The starting design was an antibody Fv modelled against cystatin-A1-like isoform X1 from the frog Engystomops pustulosus, using a sequence that may be one domain of the protein. All structures and binding outcomes here were computed, and none was measured in an assay.

Target: MAGAHFALLFLLAVIPGHRTYEYEEPYFPYDLLGPELPGDLEIQDFCDSVKTQFLKQSKVRAKKYQVVSYKENISAGMIYYVKVWLGGIQYAHLRIYKPLPYTGLKPSLDGFQLGKRRRDPIDYIKTL

Starting design: VH: QVQLVQSGAEVKKPGESLKISCKGSGYNVNDYPIGWVRQKPGKGLEWVGIISFKFLVPRYSPSFQGLVTFSADKSSSTAYLQWSSLQASDTAIYYCARVYKDRDKIRLDVWGQGTTVTVSS VL: QSVLTQPPSASGTPGQRVTISCSGGSSNIGINYVNWYQQLPATAPKLLIYNNNQRASGVSDRFSGSKSGTSASLAISGLQSVDEADYFCAAPDDNLKTYLFGGGTKLTVL

Computed backbone of the complex, before any changes:
């Protein structure tokens, strides 16, 4: 049962007409994504600062909003890819951009992925 | 003032090892990866690859994979490029450059002076 | 043979406008930003133009860049003898998974 669907998904991964399904190959071949780290108070604060924007854009009705883990990516400052527990079995991955301190600019929500589960790996989230 | 200072010229024989350095100053090296660029005598520029001080994860251009090794030392703000066994075809000037990366927008905004490597018998 | 194709040389007289072309493909210039680097004789390269058309700090407004489709162009107006250098276009290539440099254009000021 799972094997047949897994095999089909894997075959679609190598078929030219389904390359876009492969999580949109990185735009830049130098993606320097750091290791997954457990959530902490600093990352929770960043996520809290974009919570209103996230809820407005995603239209998710969340009972919880708690950082589980995150990854860092160097990008004229830092990009945080954050796994957030929304209650029950619902998770989201948020992309938060924190500019270099000298700019004086505040962190911003660059994007997100909904419908995530606890063990879904944190991957690159495309935005422009 | 942002600056990259590279180690001095090297004259080597085929089969010898070599490690050259690139020291950054005037900025936080954790915020900017170091890229390496090769220029053979009389030729253009070739991308060798990139390493970050923060994660210490190297990425090599496919044509250089397995031919060189990058490393970096946060405490000295120094990146390294090394060969285990030099060949005559490695004769070139090797530049380091600070990489400004904003997603898919990349530029080499500060360059070292270059290290000339001559490999001859 | 470079994936990003530039004329090997270009020339002009002082005061003229010169353009240097850079031809690439859909996996590099077509989807990525183009930079230009200037290399004066016996010196390290320096960033000249980034993100297709942005001048680096300290670069004269005589230099301009543009991109159309899979090609890019560097223009130098009011040509001066100090502009005599090698010029390289550059862009990432998503298929080759590398940062490409063009073959370079040697600009001679006559």

Numbering is sequential along each chain, with no antibody scheme applied. Binder residues are labelled heavy or light, and unlabelled residues belong to the target.

The design sat across two target loops. CDR-L3 lay against Tyr27, Phe28 and Pro29, while heavy Ile50 and heavy Pro33 covered Tyr30 and Leu32. Heavy Phe55 reached from Gly34 and Pro35 to Glu72 and Ile74, and CDR-H3 hydrogen-bonded along Ile74, Ser75 and Ala76.

## Trial 1: heavy 59 and 102

Per the model, mutating heavy arginine 59 to proline and heavy aspartate 102 to histidine probably impaired recognition of the target. Heavy Arg59, in CDR-H2, had grazed the stretch from Pro29 to Leu32, and heavy Asp102, in CDR-H3, had rested on Ala76. The variant could not be placed reliably. Proline restricts the backbone and may have distorted CDR-H2, but either mutation could have been responsible. The starting design remained the current lead.

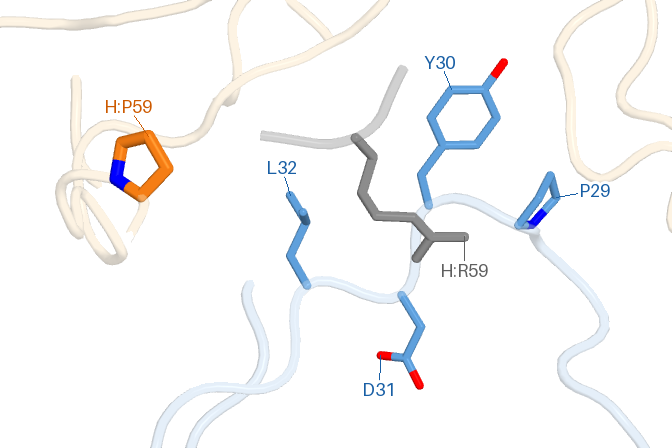
Heavy arginine 59 to proline, overlaid on the earlier pose near Pro29, Tyr30, Asp31 and Leu32, with the old side chain gray, the new one orange and the target blue. Each close-up shows one of several predicted models, with close polar atoms joined by dashes; the description keeps to bonds found in a majority of the models.

## Trial 2: heavy 30 and 103

With heavy asparagine 30 to glycine and heavy arginine 103 to lysine, predicted affinity stayed about level with the current lead. Heavy position 30, in CDR-H1, only brushed Ile74 in either form. Heavy Lys103 kept the backbone hydrogen bond to Ser75 and the packing on Ile79, adding contact with Tyr97 and a salt bridge to Asp110. However, the pose moved and heavy Tyr100 left Ala76, which may have offset those additions. Neither mutation was kept.

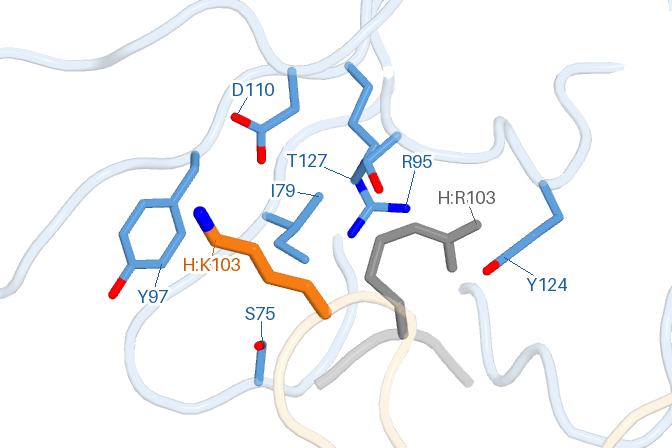
Heavy arginine 103 to lysine, with Ser75, Ile79, Tyr97 and Asp110 among the surrounding residues.

## Trial 3: heavy 58 and light 97

Carrying heavy proline 58 to tryptophan and light lysine 97 to proline, the binder was predicted to attach much more firmly. Light Lys97, in CDR-L3, had lain against Pro29, whereas the proline met Pro26, Tyr27 and Phe28. A nonpolar ring plausibly suited this row of rings better than a flexible, charged chain.

Heavy position 58, in CDR-H2, went from no stable contact to skimming Leu32. As the pose shifted, heavy Val57 settled on Leu32, heavy Arg59 met Tyr27, and light Asp94 hydrogen-bonded to Tyr30. The pair became the current lead.

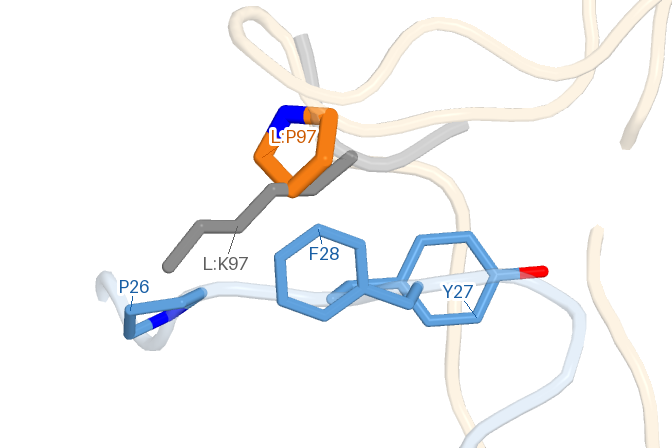
Light lysine 97 to proline beside Pro26, Tyr27 and Phe28, with the old binder overlaid on the new pose.

## Trial 4: light 32 and 98

Mutating light asparagine 32 to glutamate and light threonine 98 to glycine came out as a loss for predicted binding. Light Asn32, in CDR-L1, had hydrogen-bonded to Lys126, but the glutamate found no lasting partner. Light position 98 stayed peripheral, near Pro29 and now Tyr30 as well. Light Asp94 lost its bond to Tyr30 and light Pro97 came off Phe28, suggesting that the flexible glycine had loosened CDR-L3. The pair was dropped.

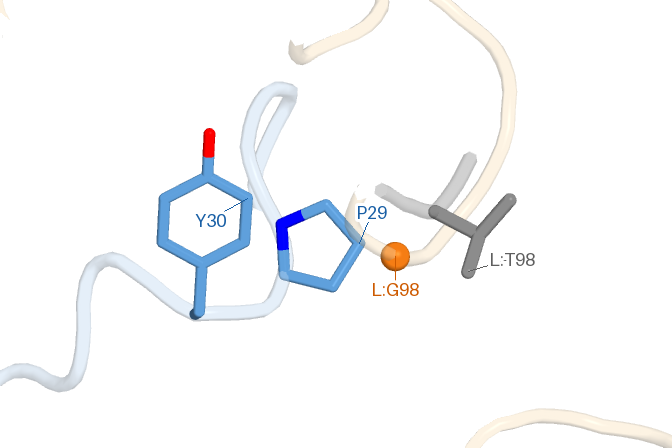
Light threonine 98 to glycine near Pro29 and Tyr30, with the old binder overlaid on the new pose.

## Trial 5: heavy 101 and 105

The mutant with heavy lysine 101 to isoleucine and heavy lysine 105 to glycine looked like a large step backward in predicted binding. Heavy Lys101 had packed on Tyr30 and hydrogen-bonded to Asn73 and the Ile74 backbone, while its main chain paired with that of Ala76. The isoleucine kept Tyr30 but traded those bonds for contact with Ser75.

Heavy position 105 had no persistent contact in either form, yet the pose changed. Heavy Arg103 lost its bond to Ser75, and heavy Asp104 lost both a salt bridge to Arg95 and a hydrogen bond to Thr127. New CDR-H2 contacts with Glu72 and Ile74 apparently did not make up for this disturbance of CDR-H3. The current lead stood.

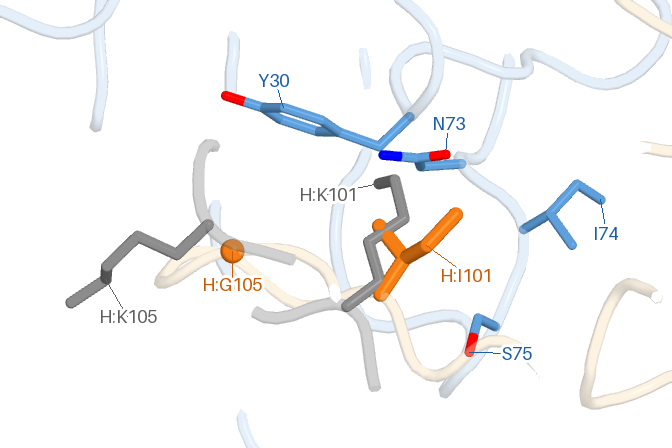
Heavy lysine 101 to isoleucine and heavy lysine 105 to glycine, shown with Tyr30, Asn73, Ile74 and Ser75.

## Trial 6: heavy 101 and light 32

Per the model, heavy lysine 101 to isoleucine together with light asparagine 32 to glutamate probably enhanced recognition of the target. Heavy Ile101 gave up the bonds to Asn73 and Ile74 but kept both the Tyr30 packing and the main-chain pairing with Ala76. Light Glu32 replaced the hydrogen bond to Lys126 with a salt bridge and also bonded to Tyr30. Meanwhile light Asp94 lost its own bond to Tyr30, and heavy Phe55 left Ile74.

Both mutations entered the current lead. Each had previously failed alongside a new glycine, which cast suspicion on those glycines, although neither had been tested alone.

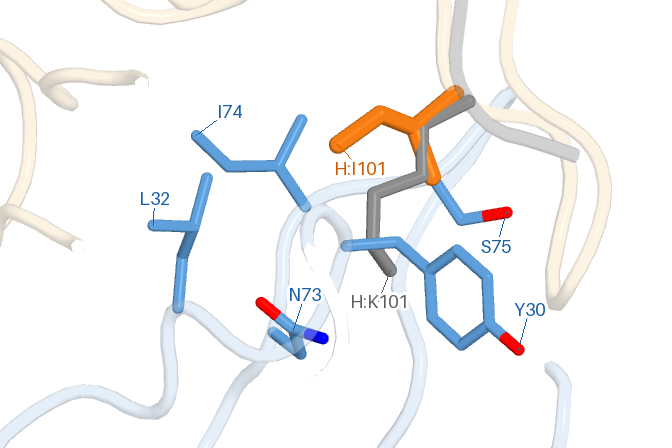
Heavy lysine 101 to isoleucine among Tyr30, Leu32, Asn73, Ile74 and Ser75.

## Trial 7: heavy 52 and 106

With heavy serine 52 to aspartate and heavy isoleucine 106 to phenylalanine, predicted affinity fell far below the current lead. Heavy Ser52, in CDR-H2, had sat against Leu32, and heavy Ile106, in CDR-H3, against Pro29 and Tyr30. No dependable pose emerged for the variant. A charge beside leucine or an oversized ring beside Pro29 could each have disrupted this nonpolar patch. Both were discarded.

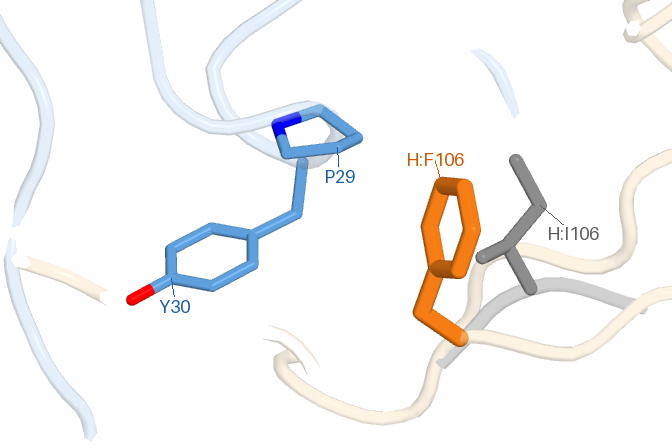
Heavy isoleucine 106 to phenylalanine next to Pro29 and Tyr30.

## Trial 8: heavy 55 and 104

Carrying heavy phenylalanine 55 to tyrosine and heavy aspartate 104 to serine, the binder was expected to attach far less firmly. Heavy Phe55 had covered Gly34, Pro35, Glu72 and Asn73. Heavy Asp104 had packed on Tyr30, formed a salt bridge with Arg95 and hydrogen-bonded to Tyr124 and Thr127. The variant's placement was uncertain. Serine lacks the charge and reach to sustain that network, making it the likelier cause, though the tyrosine hydroxyl may also have fitted poorly. The current lead was unchanged.

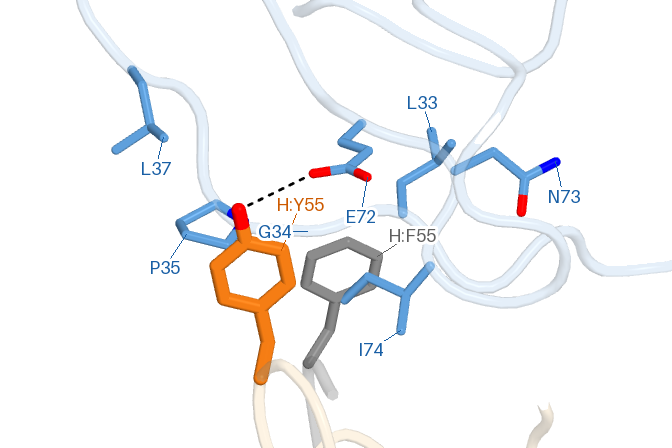
Heavy phenylalanine 55 to tyrosine near Gly34, Pro35, Glu72, Asn73 and Ile74.

## Trial 9: heavy 33 and 100

Mutating heavy proline 33 to alanine and heavy tyrosine 100 to histidine was close to a non-event for predicted binding. In CDR-H1, the alanine only grazed Leu32 and Ile74, where the proline had packed. In CDR-H3, the histidine lost the tyrosine's contact with Ala76, and heavy Ile101 switched from Tyr30 to Ile74. The contacts did not explain why the thinner packing cost so little. The mutations were not carried forward.

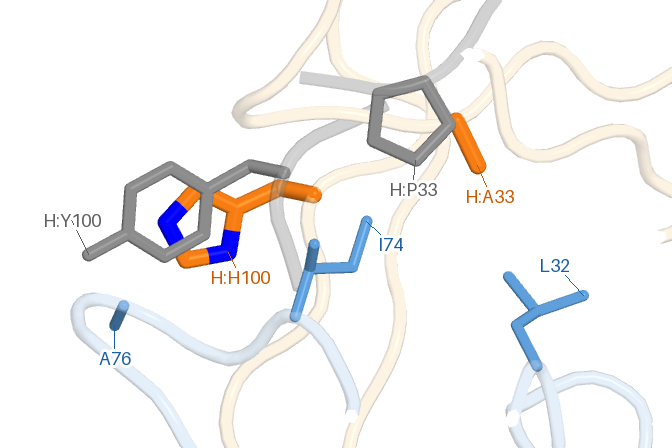
Heavy proline 33 to alanine and heavy tyrosine 100 to histidine, shown with Leu32, Ile74 and Ala76.

## Trial 10: heavy 58 and light 97

The mutant with heavy tryptophan 58 to proline and light proline 97 to phenylalanine looked like an improvement in predicted binding. Heavy position 58 returned to its original residue and had no stable contact before or after, suggesting that the tryptophan had been dispensable. Light Phe97 met the same Pro26, Tyr27 and Phe28, presumably with more surface to offer their rings.

Heavy Ile50 and the framework residue heavy Trp47 closed on Pro29 as light Tyr99 left it, and heavy Lys54 gained a salt bridge to Glu72. This variant became the current lead.

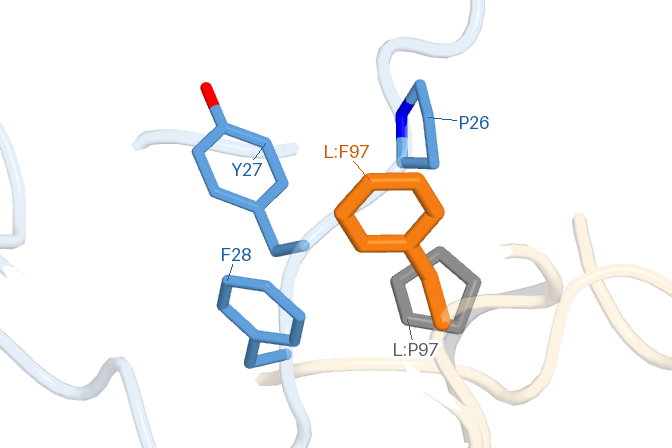
Light proline 97 to phenylalanine against Pro26, Tyr27 and Phe28.

## Trial 11: heavy 33 and light 94

Per the model, heavy proline 33 to aspartate with light aspartate 94 to asparagine probably impaired recognition severely. Heavy Pro33 had rested on Leu32 and Ile74, while light Asp94 had touched Phe28 and formed a salt bridge with Lys126. The variant had no trustworthy pose. Alanine had been tolerated at heavy 33, so the problem there may have been a charge between nonpolar residues. Losing the charge facing Lys126 was also a plausible cause. Neither mutation was kept.

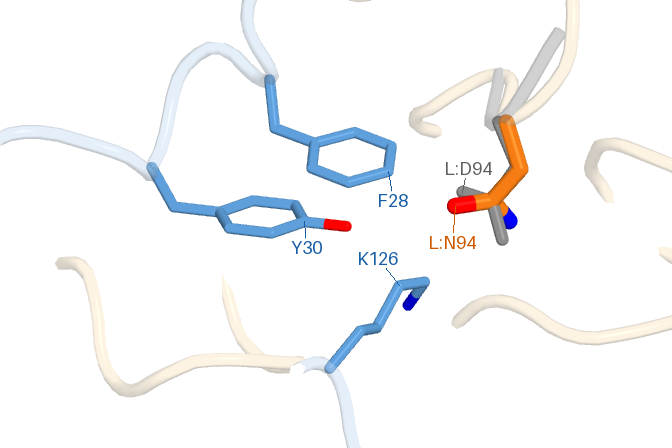
Light aspartate 94 to asparagine, overlaid on the earlier pose near Phe28, Tyr30 and Lys126.

## Trial 12: heavy 31 and 101

With heavy aspartate 31 to valine and heavy isoleucine 101 to phenylalanine, predicted affinity dropped sharply from the current lead. Heavy position 31, in CDR-H1, only skimmed Ile74 either way. Heavy Phe101 kept the Tyr30 and Ala76 contacts and also reached Leu32, while heavy Arg59 gained Leu32 and heavy Arg103 paired with Asp110. However, heavy Pro33 left Ile74, heavy Lys54 left Glu72 and heavy Tyr100 left Ala76. The bulkier ring may have pushed that target loop away. The pair was dropped.

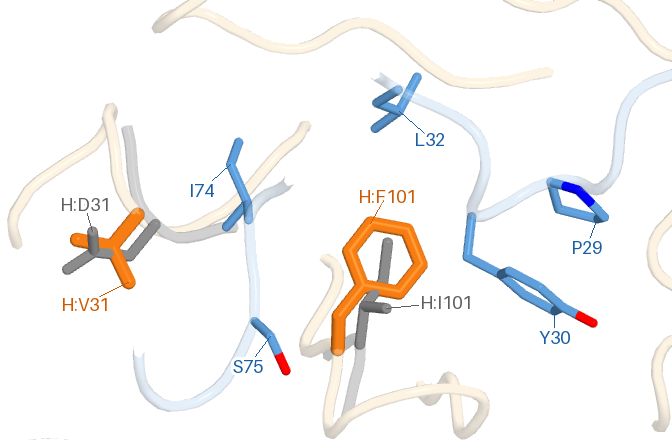
Heavy isoleucine 101 to phenylalanine and heavy aspartate 31 to valine, shown with Tyr30, Leu32, Ile74 and Ser75.

## Trial 13: heavy 59 and 101

Carrying heavy arginine 59 to glutamate and heavy isoleucine 101 to valine, the binder was predicted to attach much less firmly. Heavy Arg59 had lain on Tyr27 and held the target's Asp31 through a salt bridge and a bond to its backbone. Heavy Ile101 had engaged Tyr30 and Ala76. The variant could not be positioned with confidence. Placing glutamate opposite an aspartate seemed the likelier cause, though the shorter valine may have weakened packing too. The current lead stood.

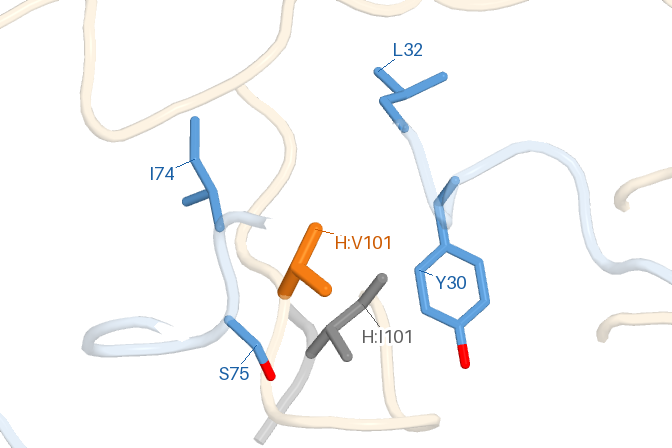
Heavy isoleucine 101 to valine among Tyr30, Leu32, Ile74 and Ser75.

## Trial 14: heavy 57 and light 97

Mutating heavy valine 57 to histidine and light phenylalanine 97 to isoleucine came out as a major loss for predicted binding. Heavy Val57 had packed on Leu32, but the more polar histidine only brushed Leu32 and Leu33. Light Ile97 lost Tyr27 and merely grazed Pro26 and Phe28, hinting that ring shape mattered as well as nonpolar character. The pose shifted, taking heavy Trp47 and heavy Ile50 off Pro29 and heavy Phe55 off Pro35, while heavy Lys54 met Met78. Both mutations were discarded.

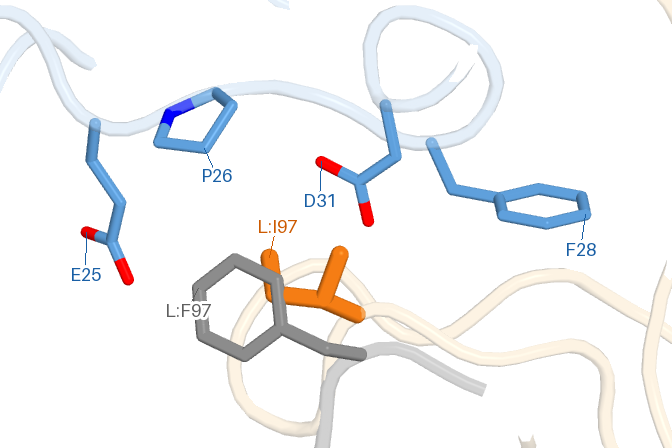
Light phenylalanine 97 to isoleucine near Glu25, Pro26, Phe28 and the target's Asp31, with the old binder overlaid on the new pose.

## The final design

The best design came from trial 10. It differed from the start by heavy lysine 101 to isoleucine, light asparagine 32 to glutamate and light lysine 97 to phenylalanine. Its predicted binding was far better than the start's, and its interface was modelled with confidence.

Final design: VH: QVQLVQSGAEVKKPGESLKISCKGSGYNVNDYPIGWVRQKPGKGLEWVGIISFKFLVPRYSPSFQGLVTFSADKSSSTAYLQWSSLQASDTAIYYCARVYIDRDKIRLDVWGQGTTVTVSS VL: QSVLTQPPSASGTPGQRVTISCSGGSSNIGIEYVNWYQQLPATAPKLLIYNNNQRASGVSDRFSGSKSGTSASLAISGLQSVDEADYFCAAPDDNLFTYLFGGGTKLTVL

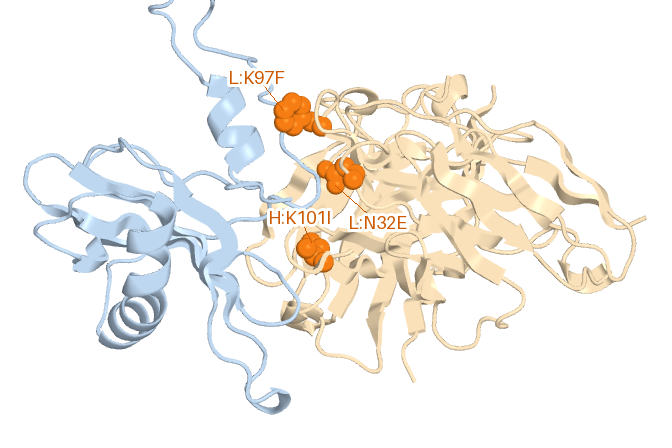
The final complex, with the target pale blue, the binder pale orange and the side chains that differ from the start as orange spheres.

## What the target wants

Every trial changed two residues, so preferences at single positions remain inferences. The predictions favored nonpolar coverage of the loop from Pro26 to Pro35. That meant a ring at light 97, with phenylalanine in the best design, and compact side chains at heavy 33, 57 and 106. Heavy Phe55 covered the far end, and heavy Ile101 packed on Tyr30 while pairing its backbone with Ala76.

Around that patch, the predictions favored complementary charges: light Glu32 and light Asp94 at Lys126, heavy Asp104 at Arg95, heavy Arg59 at the target's Asp31, and heavy Lys54 at Glu72. They disfavored variants that removed or reversed the charges at heavy 59, heavy 104 or light 94, placed aspartate beside Leu32, or put phenylalanine at heavy 101 or 106. Glycine in CDR-H3 or CDR-L3 also accompanied weaker predicted binding, even where the replaced residue had little contact with the target.